Mutations in a minibinder against an Imm63 family immunity protein

The target is an Imm63 family immunity protein from Clostridium, possibly a single domain of it.

Target sequence: MKKSAYHYVISEKRQEIKHQVTKNLDELLYSTFKYITFEMACDYEVRNRMEGQDFRRLLFNKQLELINLISEEFSLLLKTEIEVILKKYPFKD

Starting binder sequence: MNLFEAAAKSLKKLFEIQLEARPGEISPEQLARKRAFNEALDEVLDEVKSNKSEPSEEEEATAFARFLRVFLASLGSTRTIELYVRD

Computed backbone of the complex, before any changes:
């Protein structure tokens, strides 16, 4: 049976912290690049941290910038996810 | 060009951006190592493309996971990624 699903697993110290299953290659790629650009954006934010500002402002803006270089469609998806987060947890500055 | 190949090229593009983002913090030796890493990624991509038979979906996913692991290591991450196809 070759018509199966992609398994995307992130582990740390041999403990599984994320396990995503999908048959949709675009969804898989979105998840991988979302994670990669998130790690890059975290590194950027720490190095450029601005006092008195919610750290997520720099982080989200950088992540959106990076993922947009990969795919405009992925950027739109991420933007929607960020909007959902901000509805629940607005910026605190 | 298939989606995994395009994704590998995108990952390489992000890796090159990472190299530029830290030129003032990286010694020439560290920069050379990161560039050698990037060239090794190119070799892996070329190896996948030059396979005698068309690579299976699982082989492509495995190669892409190798790219992801190399990239995360270059960021100093202690996390590992597995990517596989299963029925």
């Amino acid at each position: 049976m070759k018509k199966s699903a992609y398994h995307y697993v992130i582990s740390e110290k041999r403990q599984e912290i994320k396990h995503q299953v999908t048959k949709n290659l675009d969804e898989l790629l979105y998840s991988t690049f979302k994670y990669i650009t998130f790690e890059m954006a975290c590194d950027y934010e720490v190095r450029n941290r601005m006092e008195g500002q919610d750290f997520r402002r720099l982080l989200f803006n950088k992540q959106l910038e990076l993922i947009n270089l990969i795919s405009e469609e992925f950027s739109l998806l991420l933007k929607t996810e960020i909007e959902v987060i901000l509805k629940k947890y607005p910026f605190k500055d | 060009m298939n989606l995994f190949e395009a994704a590998a090229k995108s990952l390489k593009k992000l890796f090159e951006i990472q190299l530029e983002a830290r030129p003032g913090e990286i010694s020439p030796e560290q920069l050379a190592r990161k560039r050698a890493f990037n060239e090794a990624l190119d070799e892996v991509l070329d190896e996948v493309k030059s396979n005698k038979s068309e690579p299976s979906e699982e082989e492509e996913a495995t190669a892409f996971a190798r790219f992801l692991r190399v990239f995360l290591a270059s960021l100093g991450s202690t996390r590992t990624i597995e990517l596989y196809v299963r029925d």

All structures and effects here are computed predictions, and none has been confirmed by experiment.

1. If Leu14Phe were made in the starting binder, would you predict stronger or weaker binding? Result: Much weaker, and the starting design remains the parent, the best design so far. Leu14, in the binder's first helix, sits among the target's hydrophobic Phe33, Met40 and Ile70. The mutant cannot be placed reliably on the target, perhaps because a rigid ring fits poorly there.

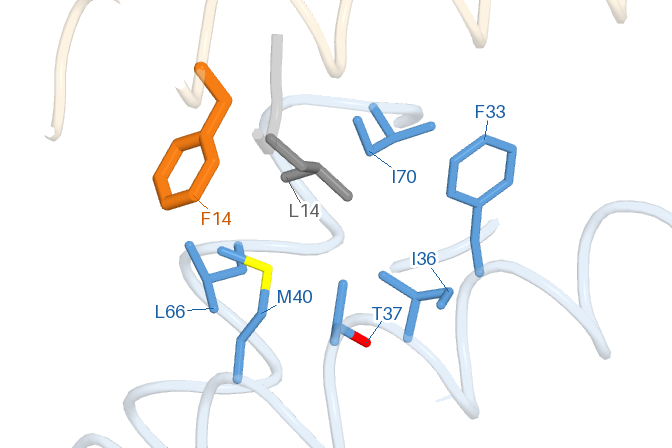
Leu14Phe overlaid on the parent's pose near target Phe33, Met40 and Ile70, with the old side chain gray, the new one orange and target residues blue. These views use one predicted model apiece and draw its polar contacts as dashes; the discussion ignores those that don't recur across predictions.

2. Assess whether Phe4Met/Leu14Ile/Leu68Pro/Arg79Lys is likely to gain or lose affinity. Result: Likely to lose a great deal, so the parent stays. No dependable complex emerges. In the parent, first-helix Phe4 and Leu14 and third-helix Leu68 cover hydrophobic target surface, while loop residue Arg79 forms a salt bridge with target Glu12. Proline may disrupt the third helix, but no mutation can be blamed individually.

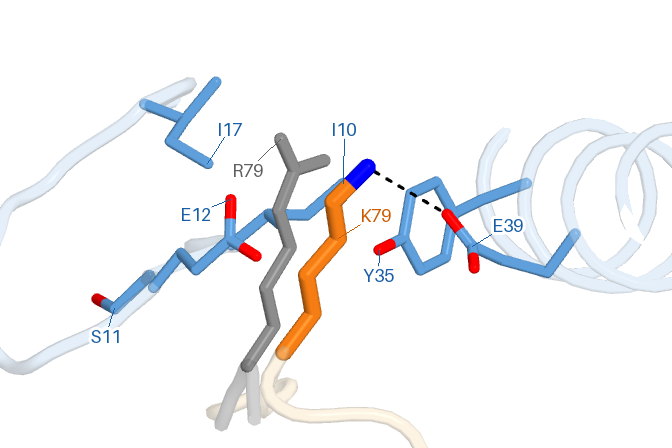
Arg79Lys with target Ile10, Glu12, Ile17 and Tyr35.

3. Is the binder's predicted affinity improved by Phe71Tyr? Result: It appears not; binding worsens, and the mutation is dropped. Phe71, in the third helix, touches target Ile36 and Met40, whereas tyrosine reaches only Ile36. The binder's Ser10 and Leu14 also lose target Phe33. The added hydroxyl may suit this nonpolar patch poorly and unsettle its neighbours.

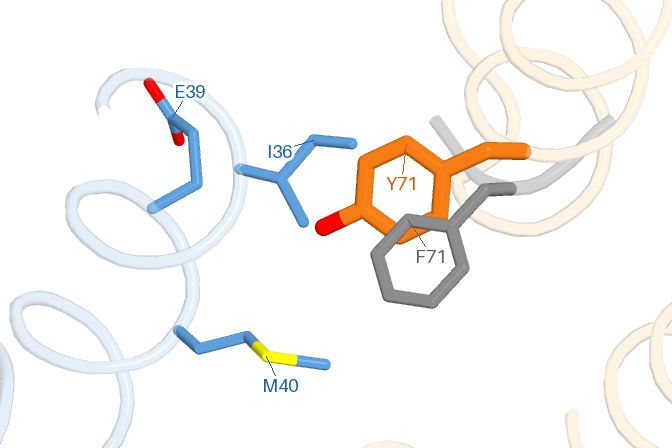
Phe71Tyr with target Ile36, Glu39 and Met40.

4. What does Leu11Tyr/Glu57Phe/Tyr84Leu/Asp87Phe do to predicted binding? Result: It weakens binding greatly, leaving no trustworthy pose, and is discarded. In the parent, first-helix Leu11 meets target Phe33 and Ile36, and third-helix Glu57 hydrogen-bonds to target Tyr6. Strand residue Tyr84 lies against target His7, and terminal Asp87 grazes target Ser4. Crowding at position 11 is plausible, but the effects cannot be separated.

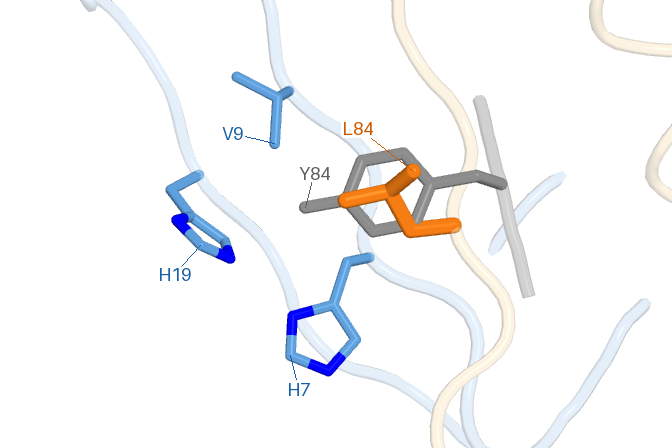
Tyr84Leu with target His7, Val9 and His19.

5. If Asp87Tyr were made alone, would you expect a stronger or weaker binder? Result: Neither; predicted binding is comparable, and the parent stays. The binder's last residue goes from brushing target Ser4 to resting against it. A flexible chain end probably accommodates a ring easily and gains little from it.

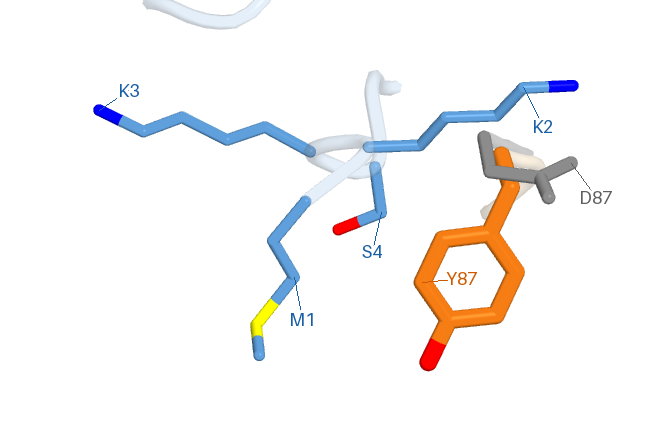
Asp87Tyr with target Met1, Lys2, Lys3 and Ser4.

6. Assess whether Ile81Met is likely to gain or lose affinity. Result: Likely to lose affinity, so Ile81 stays. Both side chains reach from the binder's strand to target Tyr8 and Tyr35. Elsewhere, binder Leu83 loses target Tyr8 and binder Glu57 loses its hydrogen bond to target Tyr6, though binder Arg22 gains a salt bridge to target Asp43. Isoleucine, branched next to the backbone, may hold the strand more steadily than flexible methionine.

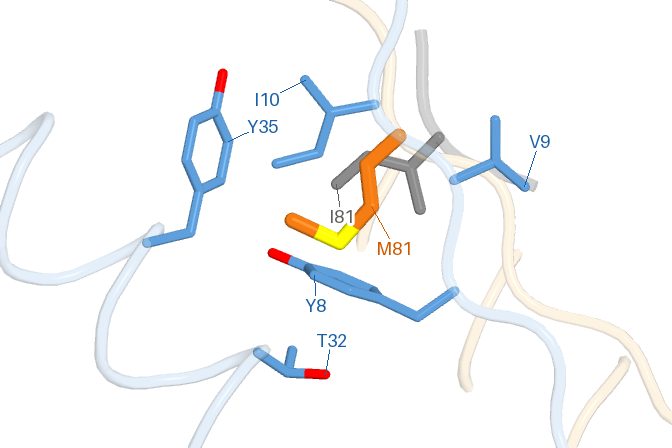
Ile81Met with target Tyr8, Ile10, Thr32 and Tyr35.

7. Is predicted binding improved by Thr80Ser? Result: It appears not; nothing much changes, and Thr80 is retained. This binder strand position pairs with target Ser11 through a backbone hydrogen bond, which serine preserves. Threonine's extra methyl group seems to matter little.

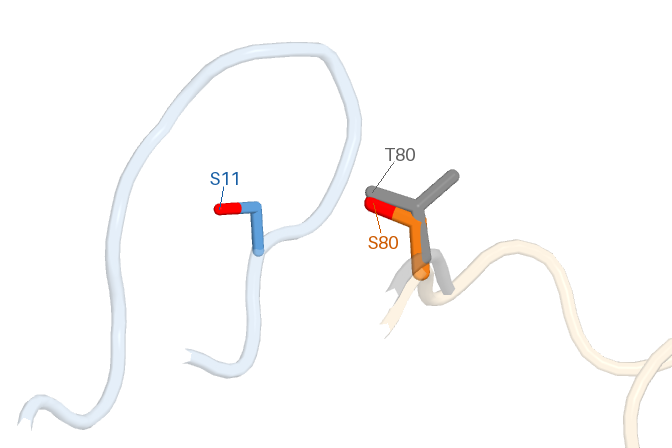
Thr80Ser with target Ser11.

8. What is Leu14Arg expected to do to binding? Result: It weakens predicted binding and is not kept. Arginine still touches target Met40 but trades Phe33 and Ile70 for Leu66 and Leu69, and it comes close to the target's positively charged Lys62. Repulsion and a poorer fit to the hydrophobic patch probably both contribute.

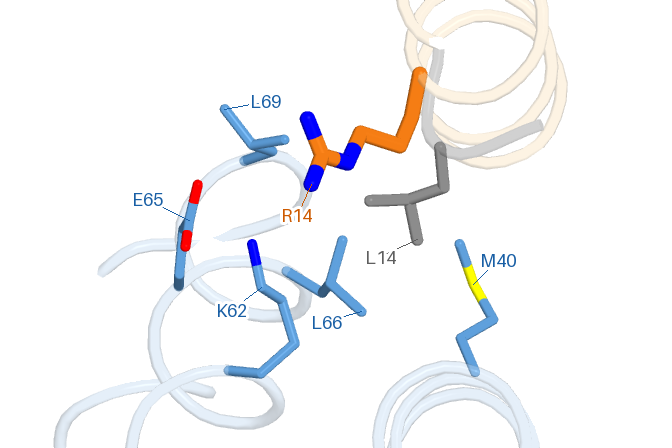
Leu14Arg, with the parent overlaid on the mutant's pose, near target Met40, Lys62, Leu66 and Leu69.

9. If Tyr84Lys were made, would you predict stronger or weaker binding? Result: Weaker, so Tyr84 stays. Lysine keeps the strand's backbone hydrogen bond to target His7 but loses the side-chain contact with it. Binder Arg86 now touches that histidine, apparently without making up the difference. A flat aromatic ring may be the better partner for the histidine ring.

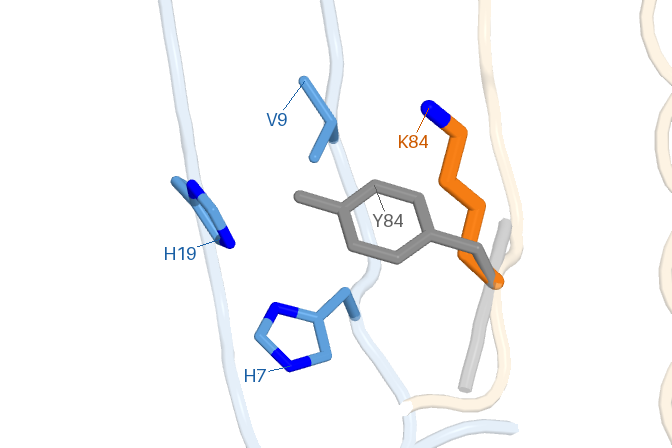
Tyr84Lys with target His7, Val9 and His19.

10. Assess whether Phe4Ile/Glu57Met/Glu82Val/Arg86Leu is likely to gain or lose affinity. Result: Likely to lose affinity, and the set is dropped. Ile4 makes no consistent contact where Phe4 met target Tyr6 and Leu25. Met57 replaces a hydrogen bond to target Tyr6 with contacts along Ser4, Ala5 and Tyr6. Val82 and Leu86 preserve the strand's backbone pairing, and Leu86 also touches target His7. Losing the Phe4 ring may be costly, but this mutant does not isolate it.

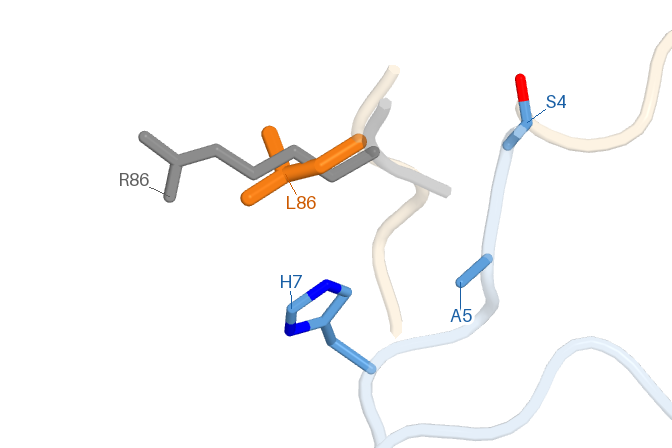
Arg86Leu with target Ser4, Ala5 and His7.

11. Is predicted binding improved by Thr78Pro? Result: It appears so, and this mutant becomes the parent. In the loop before the binder's strand, Thr78 hydrogen-bonds to target Glu12, while proline only skims Ser11 and Glu12. Elsewhere, binder Glu57 gains a salt bridge to target Lys2, and binder Leu75 meets target Glu39. The local contacts do not explain the gain; proline may stiffen the loop in a shape that suits strand pairing.

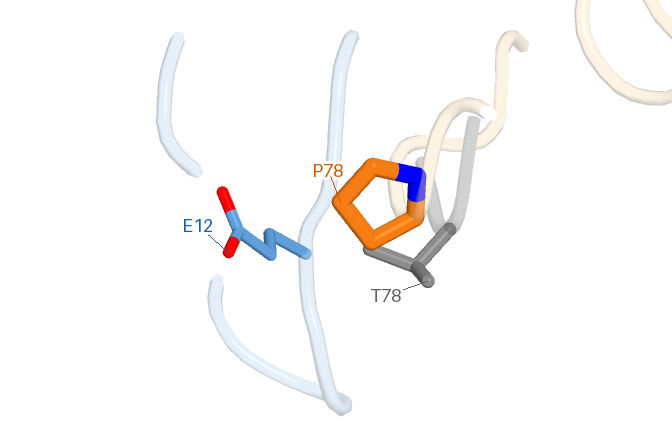
Thr78Pro with target Glu12.

12. What does Leu14Phe do to predicted binding in this new parent? Result: It weakens binding greatly again, so Leu14 stays. This time a pose is available, in which phenylalanine keeps target Met40, Leu66 and Ile70 but loses Phe33. Binder Leu72 also loses target Ile36. Both residues are hydrophobic, so shape is the likelier problem.

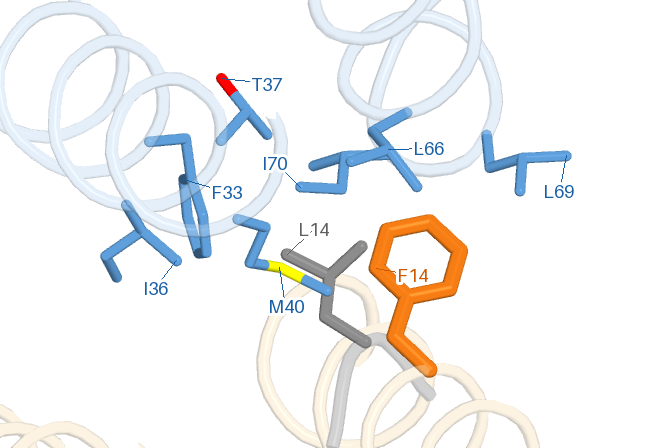
Leu14Phe with target Phe33, Met40, Leu66 and Ile70.

13. If Val85Leu were made, would you expect a stronger or weaker binder? Result: Weaker in the prediction, and the parent is unchanged. Valine, late in the binder's strand, touches target Tyr6, and leucine adds Ser4 and Ala5. Binder Asp87 gains a hydrogen bond to target Ser4, while binder Leu75 loses target Glu39. These contacts offer no clear explanation, and broader contact alone does not assure a gain.

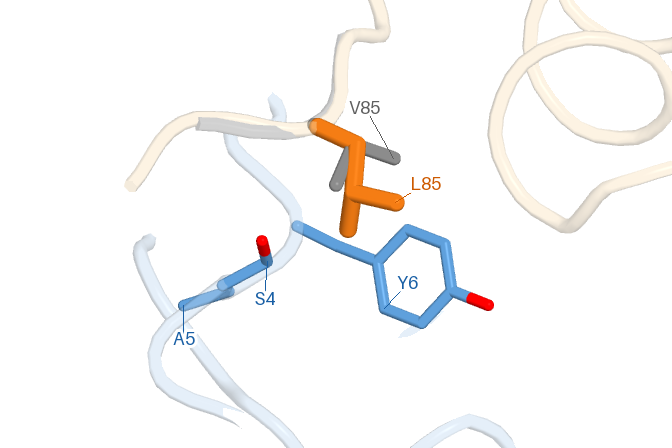
Val85Leu with target Ser4, Ala5 and Tyr6.

14. Assess whether Leu14Met/Ser77Glu/Arg79Leu/Leu83Met is likely to gain or lose affinity. Result: Likely to lose heavily; no reliable pose forms, and the parent stays. Leucine cannot make Arg79's salt bridge to target Glu12, and glutamate at loop position 77 could repel nearby target Glu39. The methionines replace Leu14 in its hydrophobic patch and strand residue Leu83 beside target Tyr8 and Leu28. Any of these changes could contribute.

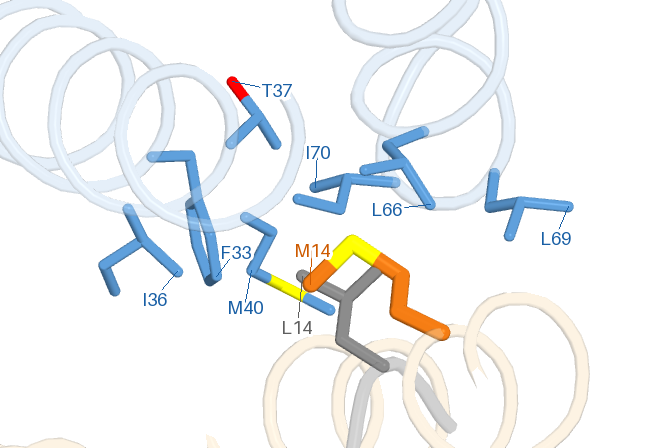
Leu14Met with target Phe33, Met40, Leu66 and Ile70.

15. Is predicted binding improved by Leu3Arg/Phe71Leu/Val85Leu/Asp87Asn? Result: It appears so, and all four mutations pass into the new parent. In the first helix, Arg3 keeps leucine's contacts with target Leu25 and Leu29 and adds a salt bridge to Asp26, using both its hydrocarbon stem and its charged tip. Leu71 retains target Ile36 but gives up Met40. Leu85 adds target Ser4 to its Tyr6 contact, and Asn87 hydrogen-bonds to Ser4. No single mutation can take the credit, and Val85Leu, unfavorable alone, may be either helped or outweighed by the others.

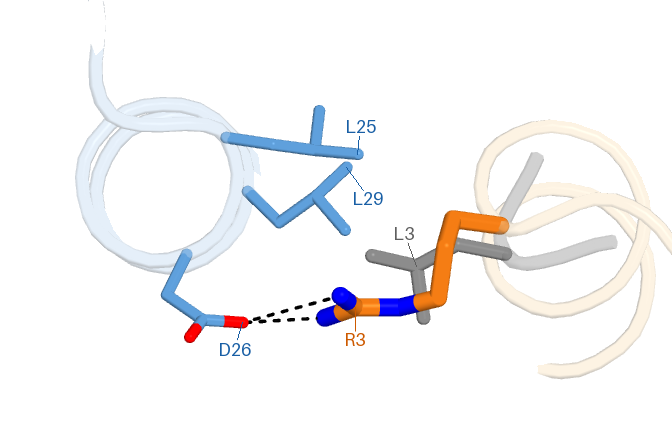
Leu3Arg with target Leu25, Asp26 and Leu29.

16. What is Phe4Trp expected to do to binding? Result: Nothing notable; predicted binding holds steady, and Phe4 is retained. In this parent, Phe4 touches target Tyr6, Leu25, Leu28 and Leu29, while tryptophan keeps only Tyr6 and Leu25. Its broader ring may compensate for the lost contacts, suggesting that either aromatic residue can serve.

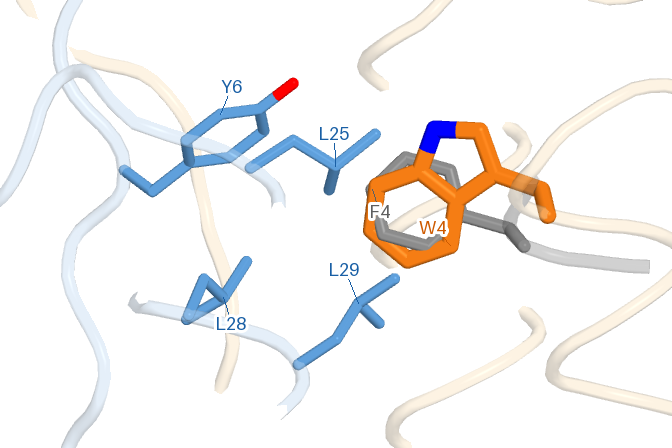
Phe4Trp with target Tyr6, Leu25, Leu28 and Leu29.

17. If Phe64Tyr were made, would you predict stronger or weaker binding? Result: Much weaker, so Phe64 stays. This third-helix residue lies against target Leu29 and Thr32, and tyrosine keeps only Leu29. Binder Phe4 also loses target Tyr6 and Leu29, and binder Leu11 loses target Ile36. The hydroxyl probably finds neither room nor a good partner, disturbing the surrounding hydrophobic contacts.

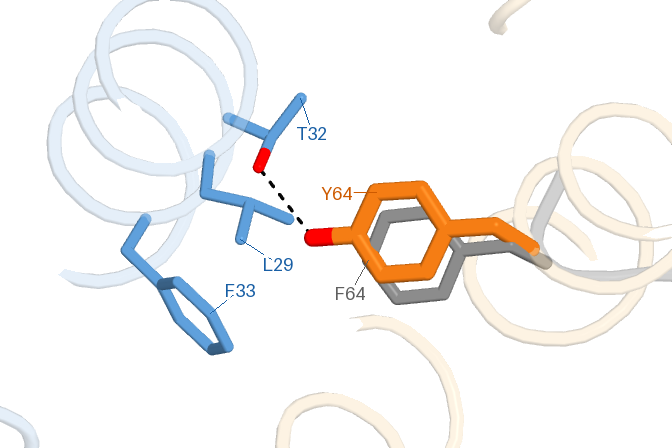
Phe64Tyr with target Leu29, Thr32 and Phe33.

18. Assess whether Leu83Ile is likely to gain or lose affinity. Result: Likely to gain affinity, and the mutation is kept. In the parent, this strand residue touches target Tyr6 and Leu28; isoleucine holds Leu28 and exchanges Tyr6 for Tyr8. Isoleucine's preference for strands, together with a different fit against Tyr8, may account for the gain.

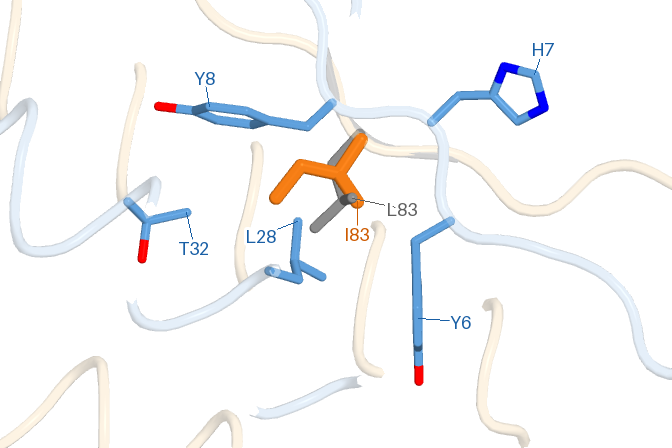
Leu83Ile with target Tyr6, Tyr8, Leu28 and Thr32.

This last mutant is the best design overall. It carries Leu3Arg/Phe71Leu/Thr78Pro/Leu83Ile/Val85Leu/Asp87Asn, has a confidently modelled interface and is predicted to bind far better than the starting design.

Final binder sequence: MNRFEAAAKSLKKLFEIQLEARPGEISPEQLARKRAFNEALDEVLDEVKSNKSEPSEEEEATAFARFLRVLLASLGSPRTIEIYLRN

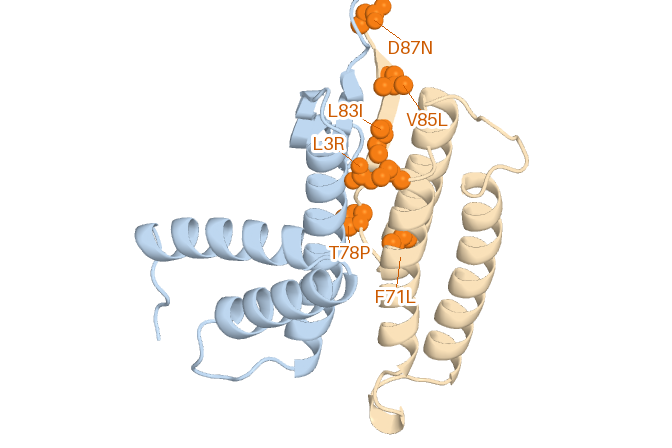
The final complex, with the target pale blue, the binder pale orange and side chains that differ from the start as orange spheres.

The predictions favor a binder that covers the target's hydrophobic helical surface and pairs with its strand from Ala5 to Ser11. On the helical surface, they favor an aromatic residue at binder position 4 and closely fitting nonpolar residues at 11, 14, 64, 68, 71 and 72. Leu14 and Phe64 look especially sensitive, so avoid a ring or a positive charge at 14, and an added hydroxyl at 64 or 71.

Along the binder's strand, the predictions favor intact backbone pairing, isoleucine at 81 and 83 against target Tyr8, and proline at 78 in the preceding loop. They prefer isoleucine to methionine at 81 and tyrosine to lysine at 84, beside target His7, while positions 80 and 87 tolerate the single changes tried. The favored design also sets Arg3 against target Asp26 and Arg79 against target Glu12, although neither salt bridge is tested in isolation.